The target is a thioredoxin family protein from Bacillaceae.

Target sequence: MRTPMQELTKKEAYQYLTSDIGKVVLYVYSPFCGTCRVTTKMLETVSEMLPTVNIGTCNLNAMPGLAQDFKIKSVPYLAIVQNGKIAKEIYAFRSIPYLFETVKKEMINS

Starting minibinder: MTEEERKRKEEEFVRRYASPGPITLRDQAKLFREHPELRELFEDFGPEELEANLRLLDILEREEA

Structure prediction before any mutation:
């Protein structure tokens, strides 16, 4: 069984960004964001191709302070976080091949 | 309020106010300032968080000026 993308609570999102829990992917979106509908589908496709990658998703409306605390300028937003430090940030998702290679490189090959 | 009711109400606001593009931190702060009833949809979004967002909006507007 592959692990689906997990919608995070506020506490879980802060754990992703601050704790020594290994490598994780954080995806932040808003229901008010039209571009996010496309990028969510792109990331869902990538997650199916990388079933061992832990991806958490965050509704910014449920945790508005997150953007301030971690200097997130806009959504859609993806961060690859290693032991509480941001290794890579993406605002421009570009294409599924680009997103796949970026996530694979940081999560599996680094 | 139940999670089903919360989601239904959020979707109603989305239909009215969604952007076709990305949402900046400023856009989110403005949305919640103009529609404070949105904070009632989220247990963790209280008056302190709204006020913090409004202060951030002021800072961002000064940096662009």
């Amino acid at each position: 069984m592959r692990t689906p993308m997990q919608e995070l609570t506020k506490k879980e999102a802060y754990q992703y960004l601050t704790s020594d829990i290994g490598k994780v992917v954080l995806y932040v979106y808003s229901p008010f964001c039209g571009t996010c509908r496309v990028t969510t589908k792109m990331l869902e496709t990538v997650s199916e191709m990388l079933p061992t990658v832990n991806i958490g998703t965050c509704n910014l409306n449920a945790m508005p302070g997150l953007a301030q605390d971690f200097k997130i300028k806009s959504v859609p937003y993806l961060a690859i976080v290693q032991n509480g430090k941001i290794a890579k940030e993406i605002y421009a998702f570009r294409s599924i091949p680009y997103l796949f290679e970026t996530v694979k490189k940081e999560m599996i090959n680094s | 309020m139940t999670e089903e009711e919360r989601k239904r109400k959020e979707e109603e606001f989305v239909r009215r106010y969604a952007s076709p593009g990305p949402i900046t931190l400023r856009d989110q702060a403005k949305l919640f300032r103009e529609h404070p009833e949105l904070r009632e949809l989220f247990e963790d979004f209280g008056p302190e968080e709204l006020e913090a967002n409004l202060r951030l909006l002021d800072i961002l507007e000064r940096e662009e000026a």

All structures and binding outcomes here are predictions drawn from modelled interfaces, not measurements.

What does Tyr17→Asp/Ile23→Leu do to the starting design? The binder's Tyr17 rests against target Phe32. Its loop residue Ile23 touches target Phe32, Cys33 and Val75, and shares a backbone hydrogen bond with Val75.

Result: Predicted affinity decreases, and the variant cannot be placed reliably. Trading an aromatic ring for a charge beside Phe32 may be costly, though Leu23 could also contribute. The starting sequence remains the working design.

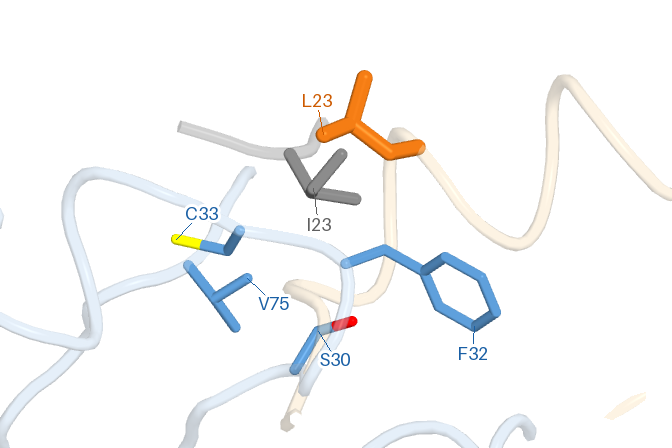
Ile23→Leu overlaid on the earlier pose near target Phe32, Cys33 and Val75, with the old side chain gray, the new one orange and target residues blue. Throughout, dashed lines are the polar contacts of just the one model drawn; the text counts only contacts that most of the models share.

How does Phe13→Tyr/Leu31→Glu fare? These binder residues, from the first and second helices, both lean on target Phe32.

Result: The pair is predicted to be damaging, and its pose is uncertain. Both substitutions add polarity around an aromatic ring that probably prefers nonpolar neighbors.

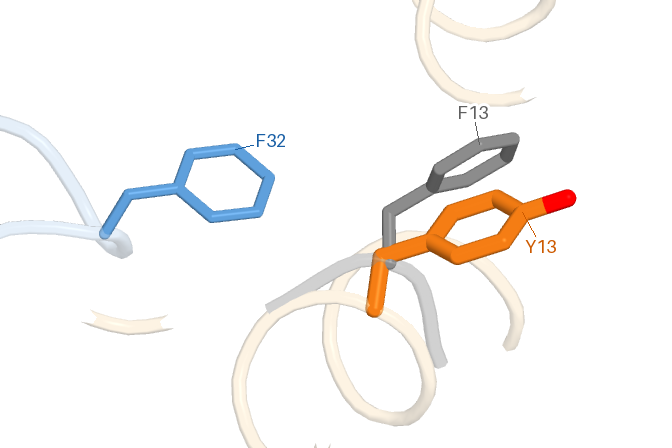
Phe13→Tyr beside target Phe32.

What happens with Glu10→Ile? In the binder's first helix, Glu10 touches target Pro31 and hydrogen bonds to target Asn59 and Asn61.

Result: Predicted binding is about unchanged, although no dependable pose emerges. Isoleucine's side chain cannot form those hydrogen bonds, which suggests they matter little. The working design keeps Glu10.

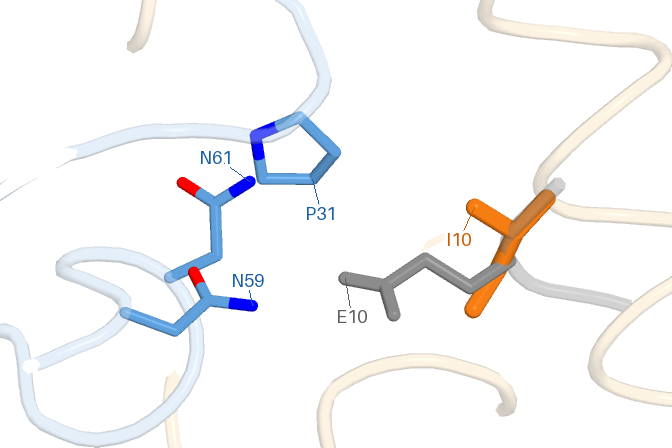
Glu10→Ile with target Pro31, Asn59 and Asn61.

What is the effect of Ala18→Thr/Glu49→Phe? The binder's Ala18 sits in a loop against target Phe32, while Glu49, in the fourth helix, only grazes target Lys10 and Pro64.

Result: This variant is predicted to bind more weakly, with no trustworthy placement. Threonine might crowd Phe32, or phenylalanine might be too bulky for its site; the two effects cannot be separated.

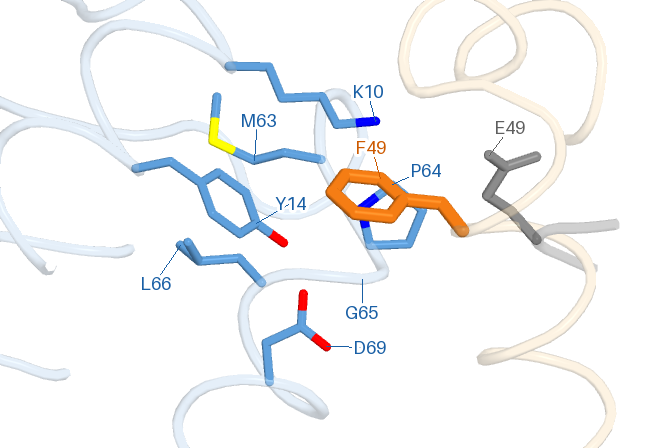
Glu49→Phe overlaid on the earlier pose near target Lys10, Pro64 and Gly65.

How does Glu10→Phe compare? This puts an aromatic ring in place of the binder glutamate that meets target Pro31, Asn59 and Asn61.

Result: The substitution is predicted to be tolerated, without a clear gain, and is not kept. Phe10 lies against target Pro31 and Phe32, and binder Gln28 gains a hydrogen bond to target Ser30. However, binder Tyr17 leaves target Phe32, and binder Leu25 loses its backbone bond to target Lys73. The gains and losses may cancel.

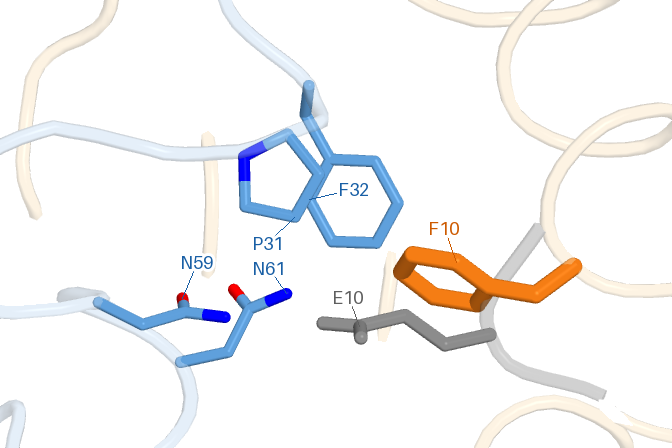
Glu10→Phe with target Pro31, Phe32, Asn59 and Asn61.

What comes of Ala52→Glu? Ala52, in the binder's fourth helix, makes only glancing contact with target Gln68.

Result: Predicted affinity stays about level, so alanine is retained. Glu52 reaches target Pro64 and Gly65 and hydrogen bonds to the Gly65 backbone. Other contacts shift, with binder Ile23 losing its packing against target Val75, which may offset the new bond.

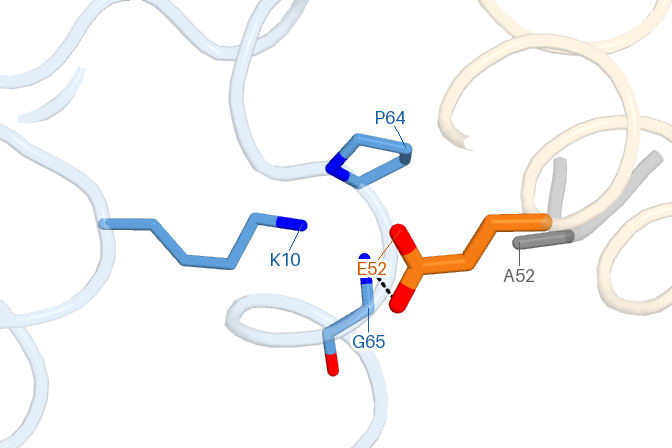
Ala52→Glu near target Lys10, Pro64 and Gly65, with the old binder overlaid on the new pose.

What about Thr24→Val/Ala52→Asn? The binder's loop residue Thr24 brushes target Lys73 and Ser74, and Ala52 lies just within reach of target Gln68.

Result: The combination is predicted to destabilize the complex, and the binder's position becomes unclear. Such light contacts do not explain the loss, and neither substitution can be singled out.

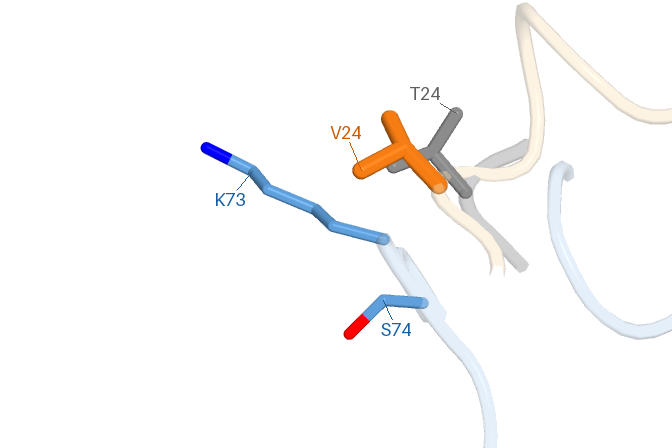
Thr24→Val beside target Lys73 and Ser74.

What follows from Leu25→Gln/Asp44→Thr? Leu25, in the binder's second helix, contacts target Ala67 and forms a backbone hydrogen bond with target Lys73. The binder's Asp44 rests against target Lys10.

Result: Predicted binding is reduced, and no convincing pose is found. Glutamine makes a nonpolar contact polar, while threonine removes a negative charge beside a lysine. Either could be responsible.

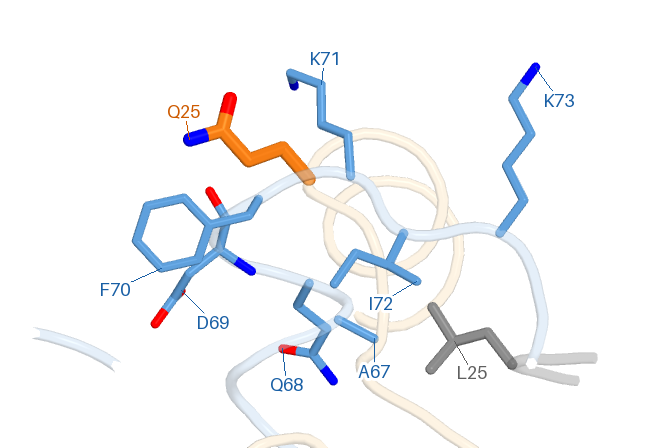
Leu25→Gln overlaid on the earlier pose near target Ala67, Gln68 and Lys73.

How does the binder respond to Pro20→His? Pro20 lies in the loop after the first helix, where its backbone hydrogen bonds to that of target Thr35.

Result: Predicted affinity decreases, with the pose left in doubt. Histidine could make the same backbone bond, so proline's value may lie in its rigid ring holding the loop in shape.

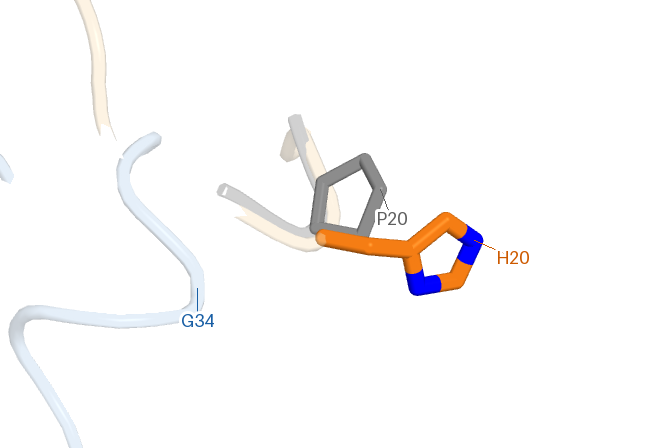
Pro20→His beside target Gly34.

What does Ile23→Thr do? The binder's isoleucine nestles among target Phe32, Cys33 and Val75, its backbone bonded to Val75.

Result: The variant is predicted to bind more weakly and has no reliable pose. Threonine keeps the branched shape but is smaller and carries a hydroxyl, probably a poor match for this hydrophobic patch.

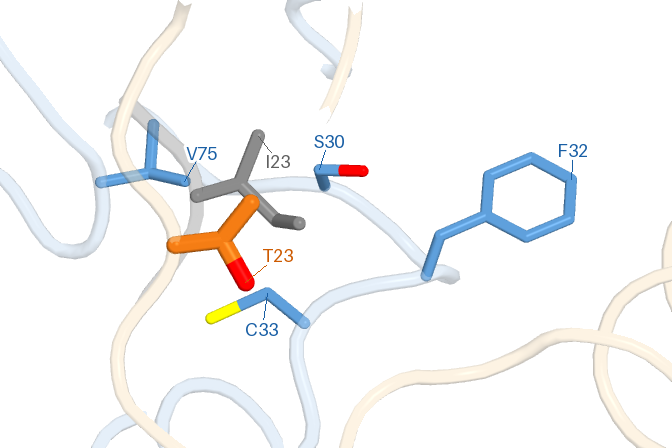
Ile23→Thr with target Ser30, Phe32, Cys33 and Val75.

What is the outcome of Leu25→Asp? Here the only residue changed is the binder leucine that touches target Ala67 and bonds to the backbone of target Lys73.

Result: This substitution is predicted to be damaging, and the model cannot settle on a placement. Even with a lysine nearby, the site seems to prefer a nonpolar side chain, perhaps because shielding a carboxylate from water is expensive.

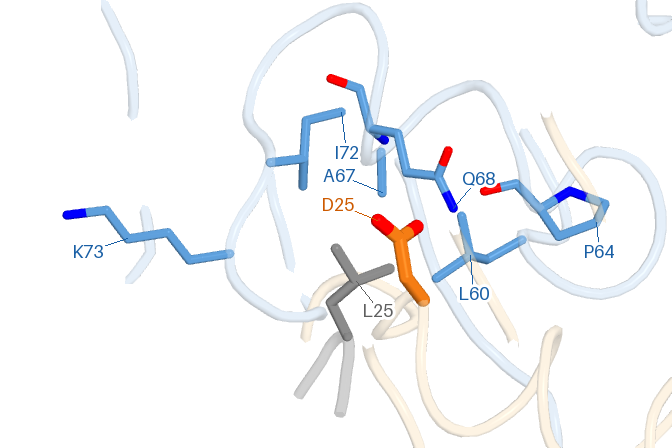
Leu25→Asp overlaid on the earlier pose near target Leu60, Ala67 and Lys73.

How does Gln28→Asp play out? From the binder's second helix, Gln28 lies against target Leu60 and hydrogen bonds to target Asn61.

Result: Predicted binding is reduced, and the pose is unresolved. The shorter aspartate may fail to reach Asn61 while bringing a charge close to the leucine.

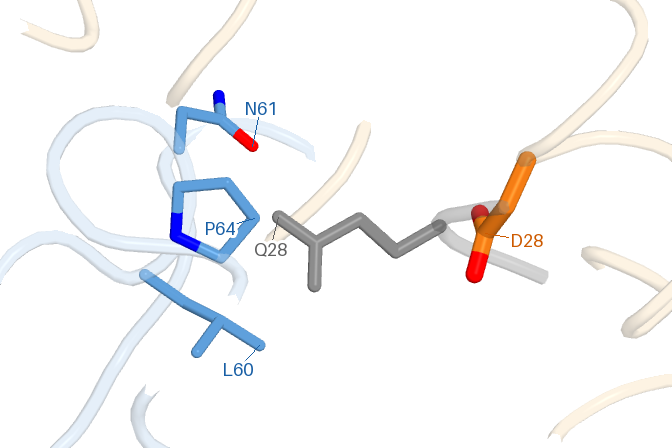
Gln28→Asp overlaid on the earlier pose near target Leu60, Asn61 and Pro64.

What happens with Glu49→Gln? The binder's Glu49 skims target Lys10 and Pro64, and the substitution removes its charge while preserving its size.

Result: Predicted affinity increases greatly, and this becomes the working design. Gln49 settles against target Pro64. Elsewhere in the binder, Asp44 forms a salt bridge with target Lys10, Ala52 makes a backbone hydrogen bond to target Gln68, and Leu25 adds packing against target Lys73. A neutral amide probably sits more easily beside the proline, and it may leave Asp44 freer to pair with the lysine.

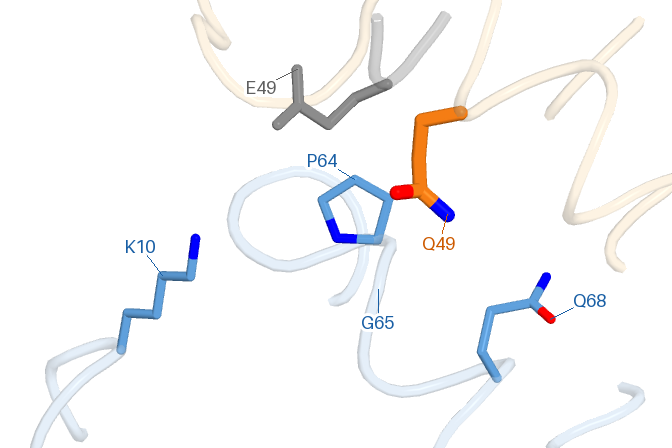
Glu49→Gln with target Lys10, Pro64, Gly65 and Gln68.

What does Leu25→His/Phe32→Pro do to this working design? The binder's Leu25 now touches target Ala67 and Lys73 and keeps its backbone bond. The binder's own Phe32, in the second helix, rests on target Asn61.

Result: The pair is predicted to destabilize the complex severely, leaving no credible pose. Proline can disrupt a helix, and histidine is another polar replacement for Leu25, so either or both may be at fault.

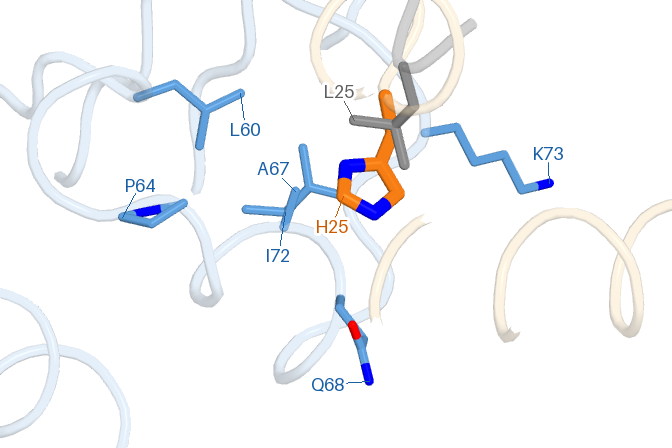
Leu25→His near target Leu60, Ala67 and Lys73.

What is the effect of Pro22→His? This binder loop residue lightly touches target Cys33, Thr35, Val75 and Pro76.

Result: Predicted binding is essentially unchanged, and Pro22 stays. His22 makes a backbone hydrogen bond to target Thr35, but binder Pro20 loses its bond to that residue, so this looks like an even exchange. Binder Glu10 also loses its bond to target Asn59.

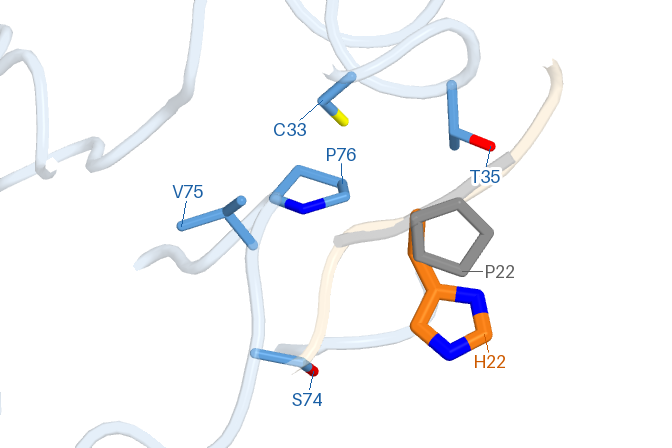
Pro22→His with target Cys33, Thr35, Val75 and Pro76.

How does Ile23→Met/Phe45→Met fare? The binder's Ile23 contacts target Phe32, Cys33 and Val75, while Phe45, in a later loop, lies against target Pro64.

Result: The variant is predicted to bind much more tightly, and both substitutions join the working design. Met23 gives up packing against Val75 but keeps the backbone bond, along with its contacts to Phe32 and Cys33. Met45 spans target Asn61 and Pro64. Binder Phe42 gains contact with target Phe32 and loses target Ala62, and Glu10 again lets go of Asn59. Flexible, nonpolar methionines may let the surfaces fit more closely, though neither can be credited alone.

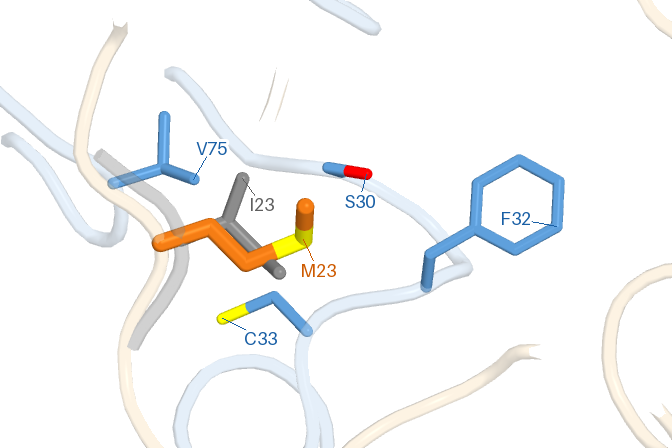
Ile23→Met with target Ser30, Phe32, Cys33 and Val75.

What comes of Gln49→Leu/Ala52→Gly? In the binder's fourth helix, Gln49 sits against target Pro64, and the Ala52 backbone hydrogen bonds to target Gln68.

Result: Predicted affinity decreases sharply, and the binder cannot be positioned with confidence. Glycine may loosen the helix, or leucine may suit this site less well than an amide. Neither substitution is kept.

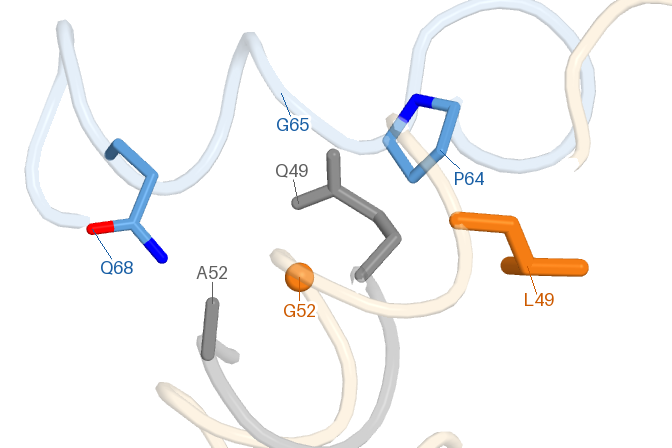
Gln49→Leu/Ala52→Gly overlaid on the earlier pose near target Pro64, Gly65 and Gln68.

The best design overall carries Ile23→Met/Phe45→Met/Glu49→Gln. It has a confidently modelled interface and is predicted to bind far more tightly than the starting design.

Final sequence: MTEEERKRKEEEFVRRYASPGPMTLRDQAKLFREHPELRELFEDMGPEQLEANLRLLDILEREEA

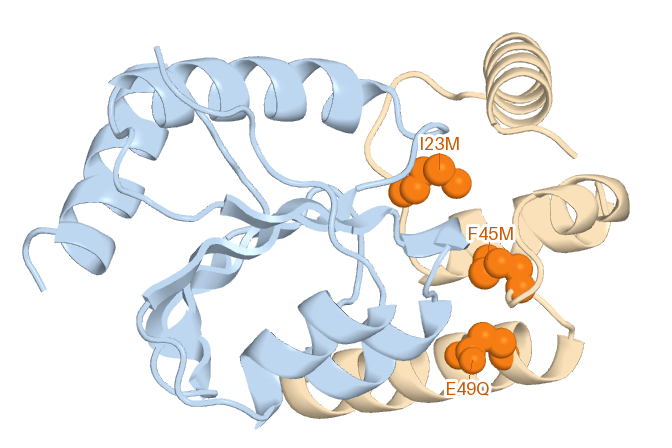
The final complex, with the target pale blue, the binder pale orange and side chains that differ from the start as orange spheres.

For this target, the predictions favor a largely nonpolar cradle around its Phe32, built from binder Phe13, Val14, Tyr17, Ala18, Met23, Leu31, Leu38 and Phe42. They also favor a loop whose backbone pairs with target Phe32, Gly34, Thr35 and Val75, with proline at binder position 20. Binder position 25 does best with leucine against target Ala67 and Lys73, and position 28 with glutamine reaching target Asn61.

Near target Pro64, the clearest predicted gain comes from neutral glutamine at binder position 49, with binder Asp44 free to pair with target Lys10. Methionines at binder positions 23 and 45 are favored as a pair. The fourth helix extends the modelled interface, with Asn53 bonding to target Gln68 and Glu64 forming a salt bridge with target Lys73, though neither was varied.

Binder positions 10 and 22 appear more forgiving, and position 52 accepts glutamate. The predictions argue against polar replacements at binder positions 23 and 25 and aspartate at 28. On the weaker evidence of paired substitutions, they also discourage charges around target Phe32, large hydrophobic residues at binder position 49, and proline or glycine within the binder's contacting helices.